The starting design was a helical minibinder of 94 residues, set with its fourth helix against the target and its first and third helices touching alongside. The target was a peptidase M1 leukotriene A4 hydrolase/aminopeptidase C-terminal domain-containing protein from Strongyloidea, possibly just one domain of it.

Target sequence: MSPAQKVATVDKIRLSGKFTAAKMPALTSCFKLDEARNCELKFSWLMLGLDTQWQPIIPKALAFVLTVGRMKFCKPIYRSLFNWPLARASAIQQFEASRKTMHPITASIIAKLLN

Starting design: LYEQLIKIFKKIVKTNKKNKKKQKKLLKKLLKMVKKELKKFEKEDEKGGGDSEDKKEKRKLYKELIKKLEKILKNFKSANPDSFEEIIVYILIL

On helix 4, the binder's Ile88, Val89, Leu92 and Ile93 covered a largely nonpolar patch made of the target's Thr9, Ile13, Phe19, Leu27, Cys30 and Phe31. Helix 1 rested on target Lys23, Ala26 and Cys30, while binder Asp54 and Glu57, on helix 3, formed salt bridges with target Lys18. All structures and changes in binding described here were predicted by computation, and none was confirmed by measurement.

The first candidate combined Phe9Ala, Glu85Asp, Val89Asp and Ile93Leu. Phe9 had lain against target Cys30, Val89 against Thr9 and Ile93 against Ile13, while Glu85 had touched target Met1 and Phe31 and paired with Lys6. The set was predicted to be deleterious, and its position on the target was uncertain. Removing a ring and putting a charge into a packed site could both have hurt, but neither was tested alone.

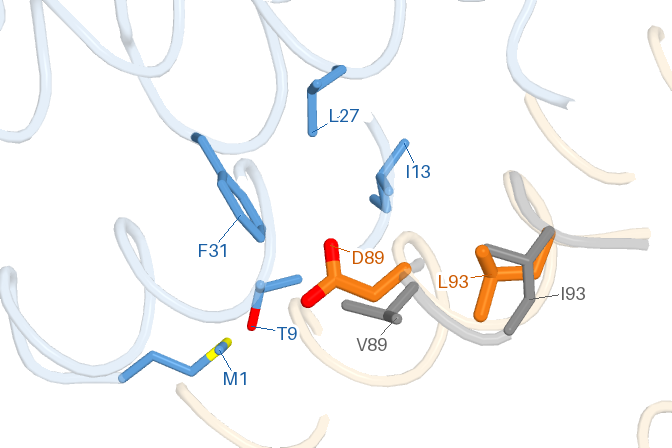
Ile93Leu and Val89Asp, laid onto the earlier design's pose near target Thr9, Ile13 and Phe31, with old side chains gray, new ones orange and target residues blue. In every panel, a dashed line is a polar contact in that particular model; the description keeps to bonds found in a majority of the models.

Next came Ile6Val, Lys10Gln, Glu57Gln and Ile93Leu. Ile6 had touched target Ala26, Glu57 had paired with Lys18 and Ile93 had met Ile13; Lys10 had no regular partner. These were predicted to be neutral together, so the starting design stayed. No reliable placement emerged to show how the mostly conservative swaps were accommodated.

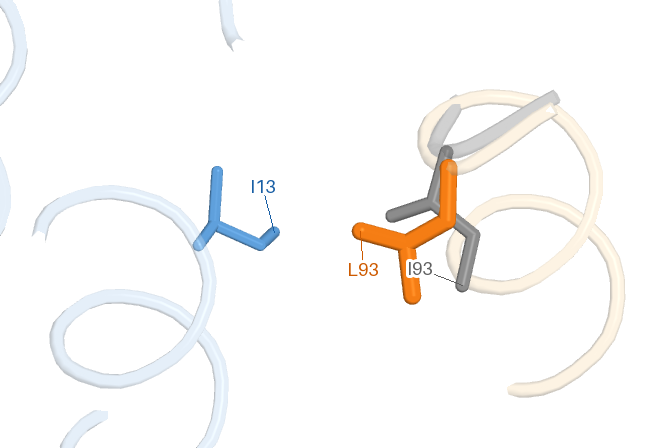
Ile93Leu beside target Ile13.

Phe9Leu, Glu57Gln, Glu85Lys and Leu92His altered the contacts with target Cys30, Lys18 and Lys6, along with Leu92's packing on target Phe19 and Leu27. This candidate was inferior by the score and could not be placed with confidence. It gave up two acids beside target lysines and put a polar ring on a greasy surface, any of which may have counted.

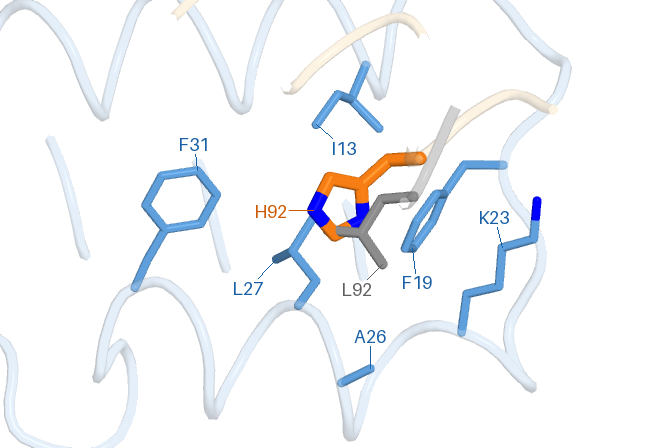
Leu92His among target Ile13, Phe19, Leu27 and their neighbors.

Ile93Tyr alone changed the residue lying on target Ile13. The prediction was deleterious. The pose was again unresolved, so it is only an inference that tyrosine was too bulky or polar for the site.

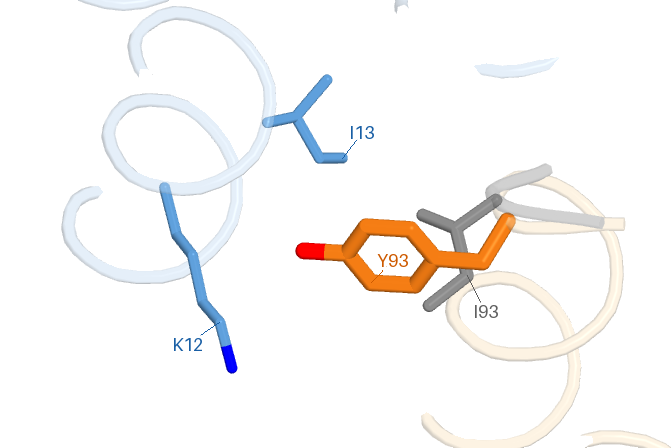
Ile93Tyr near target Lys12 and Ile13.

Glu85Gln removed the charge from a side chain that had paired with target Lys6, hydrogen-bonded to the backbone of Met1 and packed against Met1 and Phe31. It too was inferior by the score, with no dependable pose. Glutamine may have surrendered the salt bridge while offering nothing in exchange.

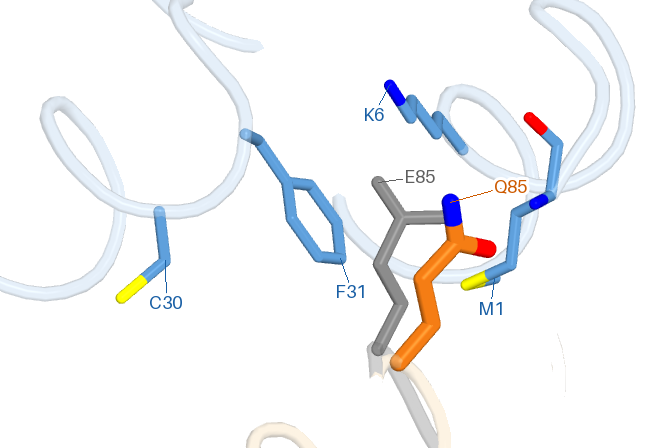
Glu85Gln, laid onto the earlier design's pose near target Met1, Lys6 and Phe31.

Leu92Phe enlarged the residue that sat on target Phe19 and Leu27 and hydrogen-bonded through its backbone to Lys23. The swap was predicted to be beneficial, and this became the best design so far. Phe92 kept those contacts and also reached target Ile13, Ala26 and Cys30, probably filling the nonpolar hollow more completely. The binder shifted as well: its Lys10 met target Cys30 and its Val89 met Lys12, while Phe9 left Cys30, Ile6 left Ala26 and Asp54 lost its bridge to Lys18.

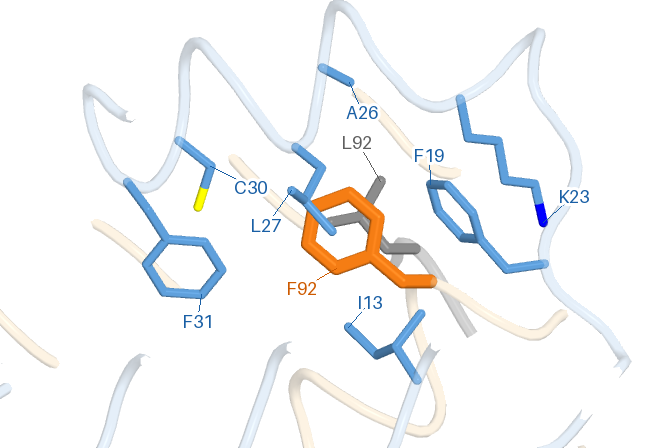
Leu92Phe among target Ile13, Phe19, Ala26, Leu27 and Cys30.

On that background came Ile6Tyr and Glu57Tyr. Ile6 now lay on target Cys30, and Glu57 both packed against and paired with target Lys18. The candidate was inferior by the score. Each tyrosine touched the same partner, but the salt bridge was gone, and binder Lys10 and Phe92 lost Cys30. Either the missing charge or crowding near Cys30 could have been responsible.

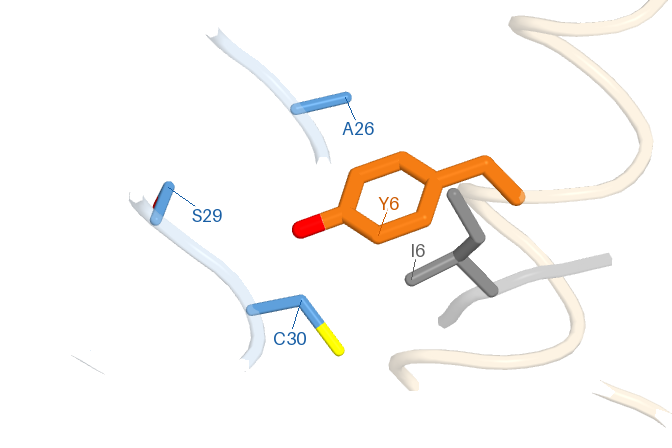
Ile6Tyr near target Ala26, Ser29 and Cys30.

Glu85Val replaced an acid that, in the shifted pose, paired with target Lys12. It was superior by the score and was carried forward. Val85 nestled against target Gln5, Ala8, Thr9 and Lys12, and binder Phe9 and Val13 gained contact with target Met1. Compact nonpolar packing apparently repaid the lost salt bridge, as glutamine had not, though that swap was made before the pose moved.

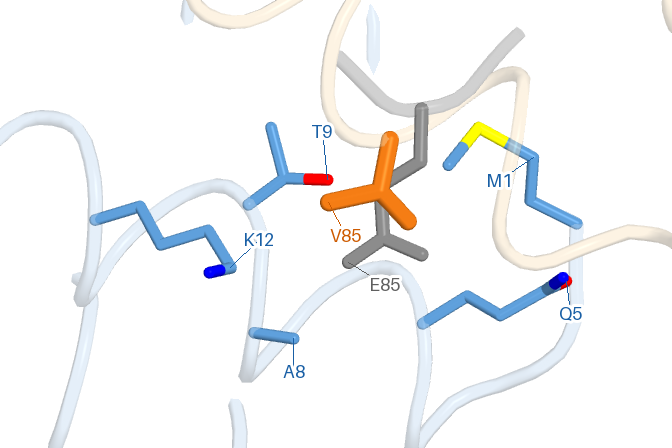
Glu85Val against target Gln5, Ala8, Thr9 and Lys12.

Lys14Asp, Gly48Ala, Phe84Gln and Ile88Ala were then tried together. Only Ile88 had steady contacts, with target Thr9 and Phe31. The combination was predicted to be beneficial, and all four were kept. Ala88 and Gln84 only grazed the target, but binder Phe9 moved from Met1 to Phe31, and binder Asp82 hydrogen-bonded to Gln5. The smaller residue at 88 may have made room, and alanine favors a helix more than glycine does, yet no one swap can take the credit.

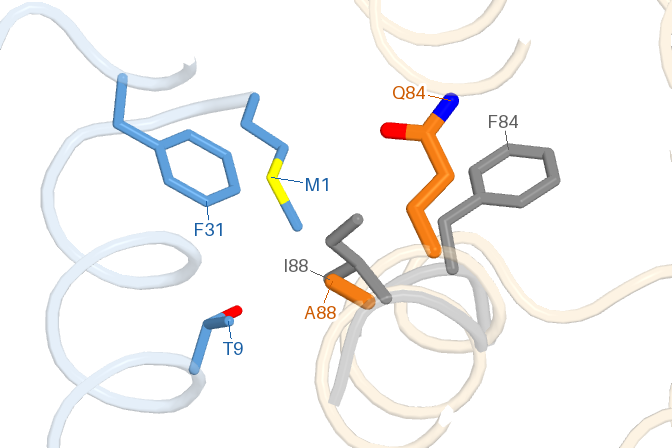
Ile88Ala and Phe84Gln near target Met1, Thr9 and Phe31.

Another candidate carried Tyr2Glu, Lys10Glu, Val85His and Phe92Trp. Tyr2 had rested on target Lys23 and Lys10 on Cys30, while Val85 lay along the target's first helix and Phe92 filled the hollow. It was inferior by a wide margin in the score. Glu2 formed a salt bridge with Lys23, Glu10 still touched Cys30 and Trp92 kept the phenylalanine's partners, but His85 held only Gln5. That lost packing is the most visible suspect, although the tryptophan or the added acids may have contributed.

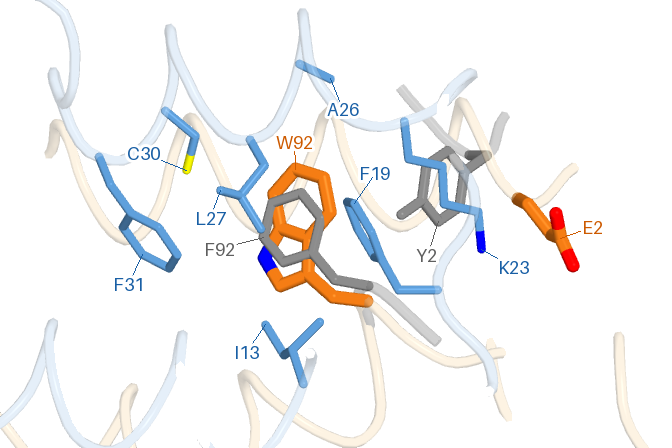
Phe92Trp and Tyr2Glu with target Ile13, Phe19, Lys23, Leu27 and Cys30.

Glu37Ala changed a helix 2 residue that had no steady contact with the target. It was superior by the score and joined the best design so far. Ala37 made no contact either, and binder Ile6 let go of target Cys30, so the interface does not explain the gain.

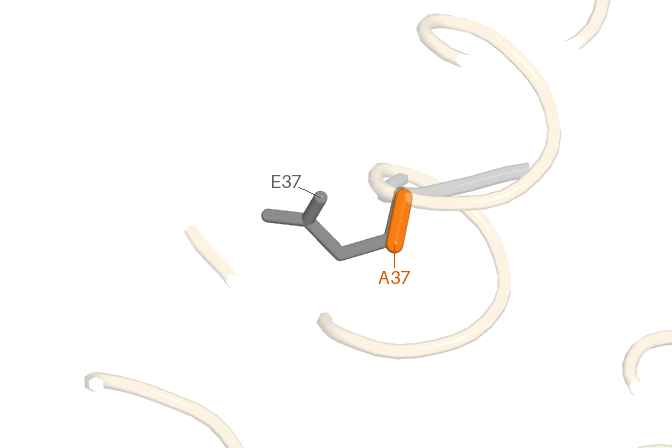
Glu37Ala, with no target residue close enough to be drawn.

Ile72Val and Leu94Val followed. Ile72, on helix 3, had no steady partner, and the terminal Leu94 hydrogen-bonded through its backbone to target Lys23. The pair was predicted to be beneficial and was retained. Val94 kept that bond, and Val72 stayed out of contact. Elsewhere, binder Ile6 regained target Ala26, Val13 met Phe31, and Gln84 took over the bond to Gln5 from Asp82. A small reseating of the helices is a possible cause, attributable to neither swap alone.

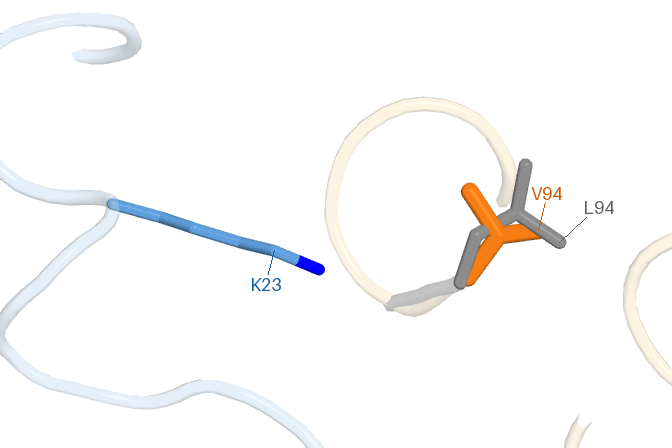
Leu94Val beside target Lys23.

Pro81Tyr altered a helix 4 residue whose backbone hydrogen-bonded to target Gln5. Its predicted effect was neutral, and it was not adopted. Tyr81 packed against target Ala4 and Gln5 and bonded to the backbone of Ala4, perhaps only trading one peripheral interaction for another.

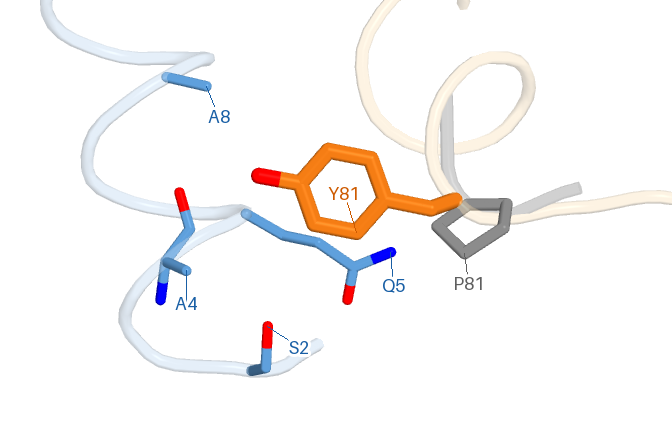
Pro81Tyr near target Ala4, Gln5 and Ala8.

Asp82Glu lengthened an acid that by then had no regular partner. The candidate was level by the score and was set aside. Glu82 did reach target Lys12, but an exposed salt bridge competes with water and may have been worth little.

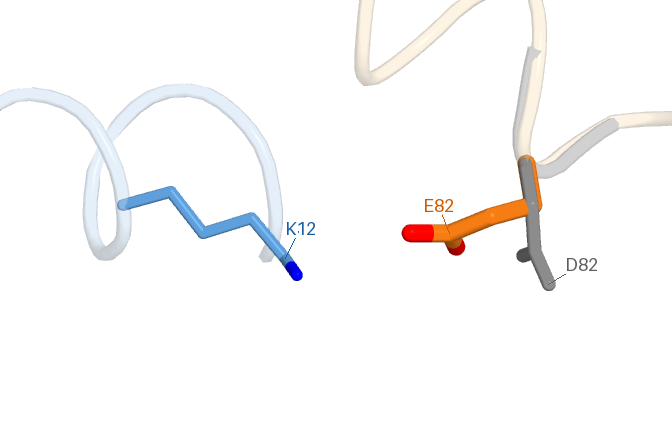
Asp82Glu beside target Lys12.

Ile91Phe changed a helix 4 residue that made no steady target contact. This was also predicted to be neutral, leaving the best design so far unchanged. The ring found no partner. Binder Val13 gained a backbone bond to target Met1 and Asp14 a salt bridge with Lys32, while Tyr2 left Lys23, changes that may have offset each other.

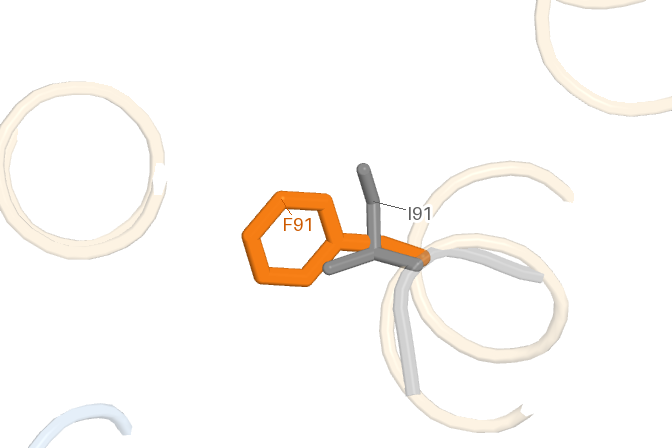
Ile91Phe, with no target residue near enough to appear.

Phe9Leu, Asp51Glu, Ile91Phe and Val94Gln came as a set. Phe9 had packed against target Phe31 and the backbone of Val94 had bonded to Lys23; the other two had no steady contacts. The set was predicted to be deleterious and was dropped. Gln94 kept the backbone bond, but Leu9 touched Cys30 instead of Phe31, binder Glu57 lost its bridge to Lys18, and Pro81 lost its bond to Gln5. Since Ile91Phe alone had been neutral, the cost probably involved the other swaps, with the loss of the Phe9 ring a plausible cause.

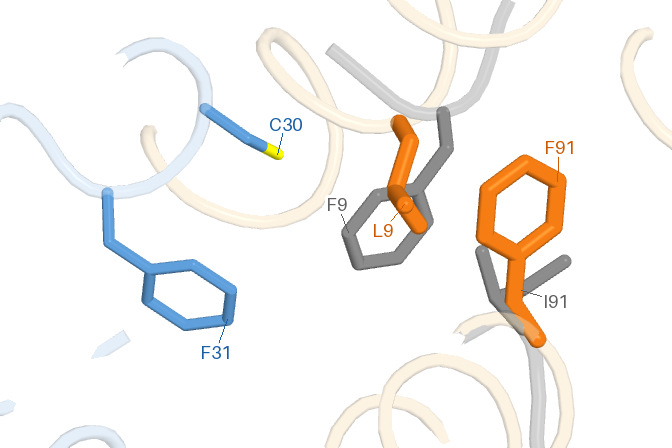
Phe9Leu and Ile91Phe, shown with target Cys30 and Phe31.

The overall best design therefore carried Lys14Asp, Glu37Ala, Gly48Ala, Ile72Val, Phe84Gln, Glu85Val, Ile88Ala, Leu92Phe and Leu94Val. By the score it was far superior to the start, and its interface was modelled with confidence.

Final design: LYEQLIKIFKKIVDTNKKNKKKQKKLLKKLLKMVKKALKKFEKEDEKAGGDSEDKKEKRKLYKELIKKLEKVLKNFKSANPDSQVEIAVYIFIV

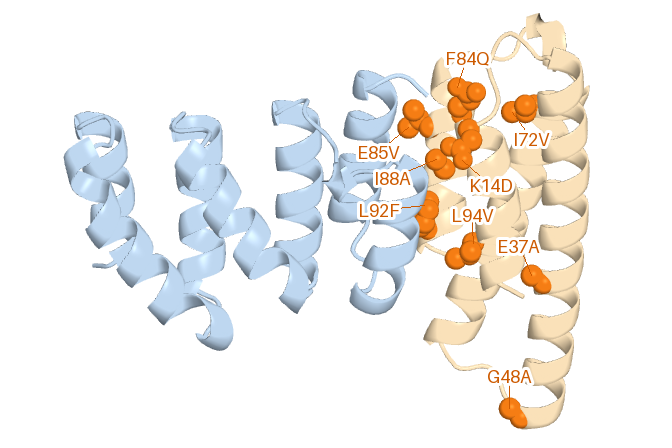
The whole final complex, with the target pale blue, the binder pale orange and side chains that differ from the start as orange spheres.

For this target, the predictions favored a helix with well-fitted nonpolar side chains. The clearest preferences, each shown by a single swap, were phenylalanine at binder position 92, in the hollow lined by target Ile13, Phe19, Ala26, Leu27 and Cys30, and valine at 85, against target Gln5, Ala8, Thr9 and Lys12. Binder Val89 and Ile93 completed that face over target Ile13, a small Ala88 was accommodated beside Thr9, and Phe9 and Val13 covered Phe31. Around the rim, the favored design kept Glu57 paired with target Lys18, Gln84 bonded to Gln5, and backbone bonds from 92 and 94 to Lys23.

The predictions disfavored tyrosine at 93 and, in the starting pose, glutamine at 85. Histidine at 85 or 92, tryptophan at 92, aspartate at 89 and smaller residues at 9 appeared only in losing combinations, so the case against each is weaker. Added contacts at the edge, from positions 81 and 82, brought no predicted gain.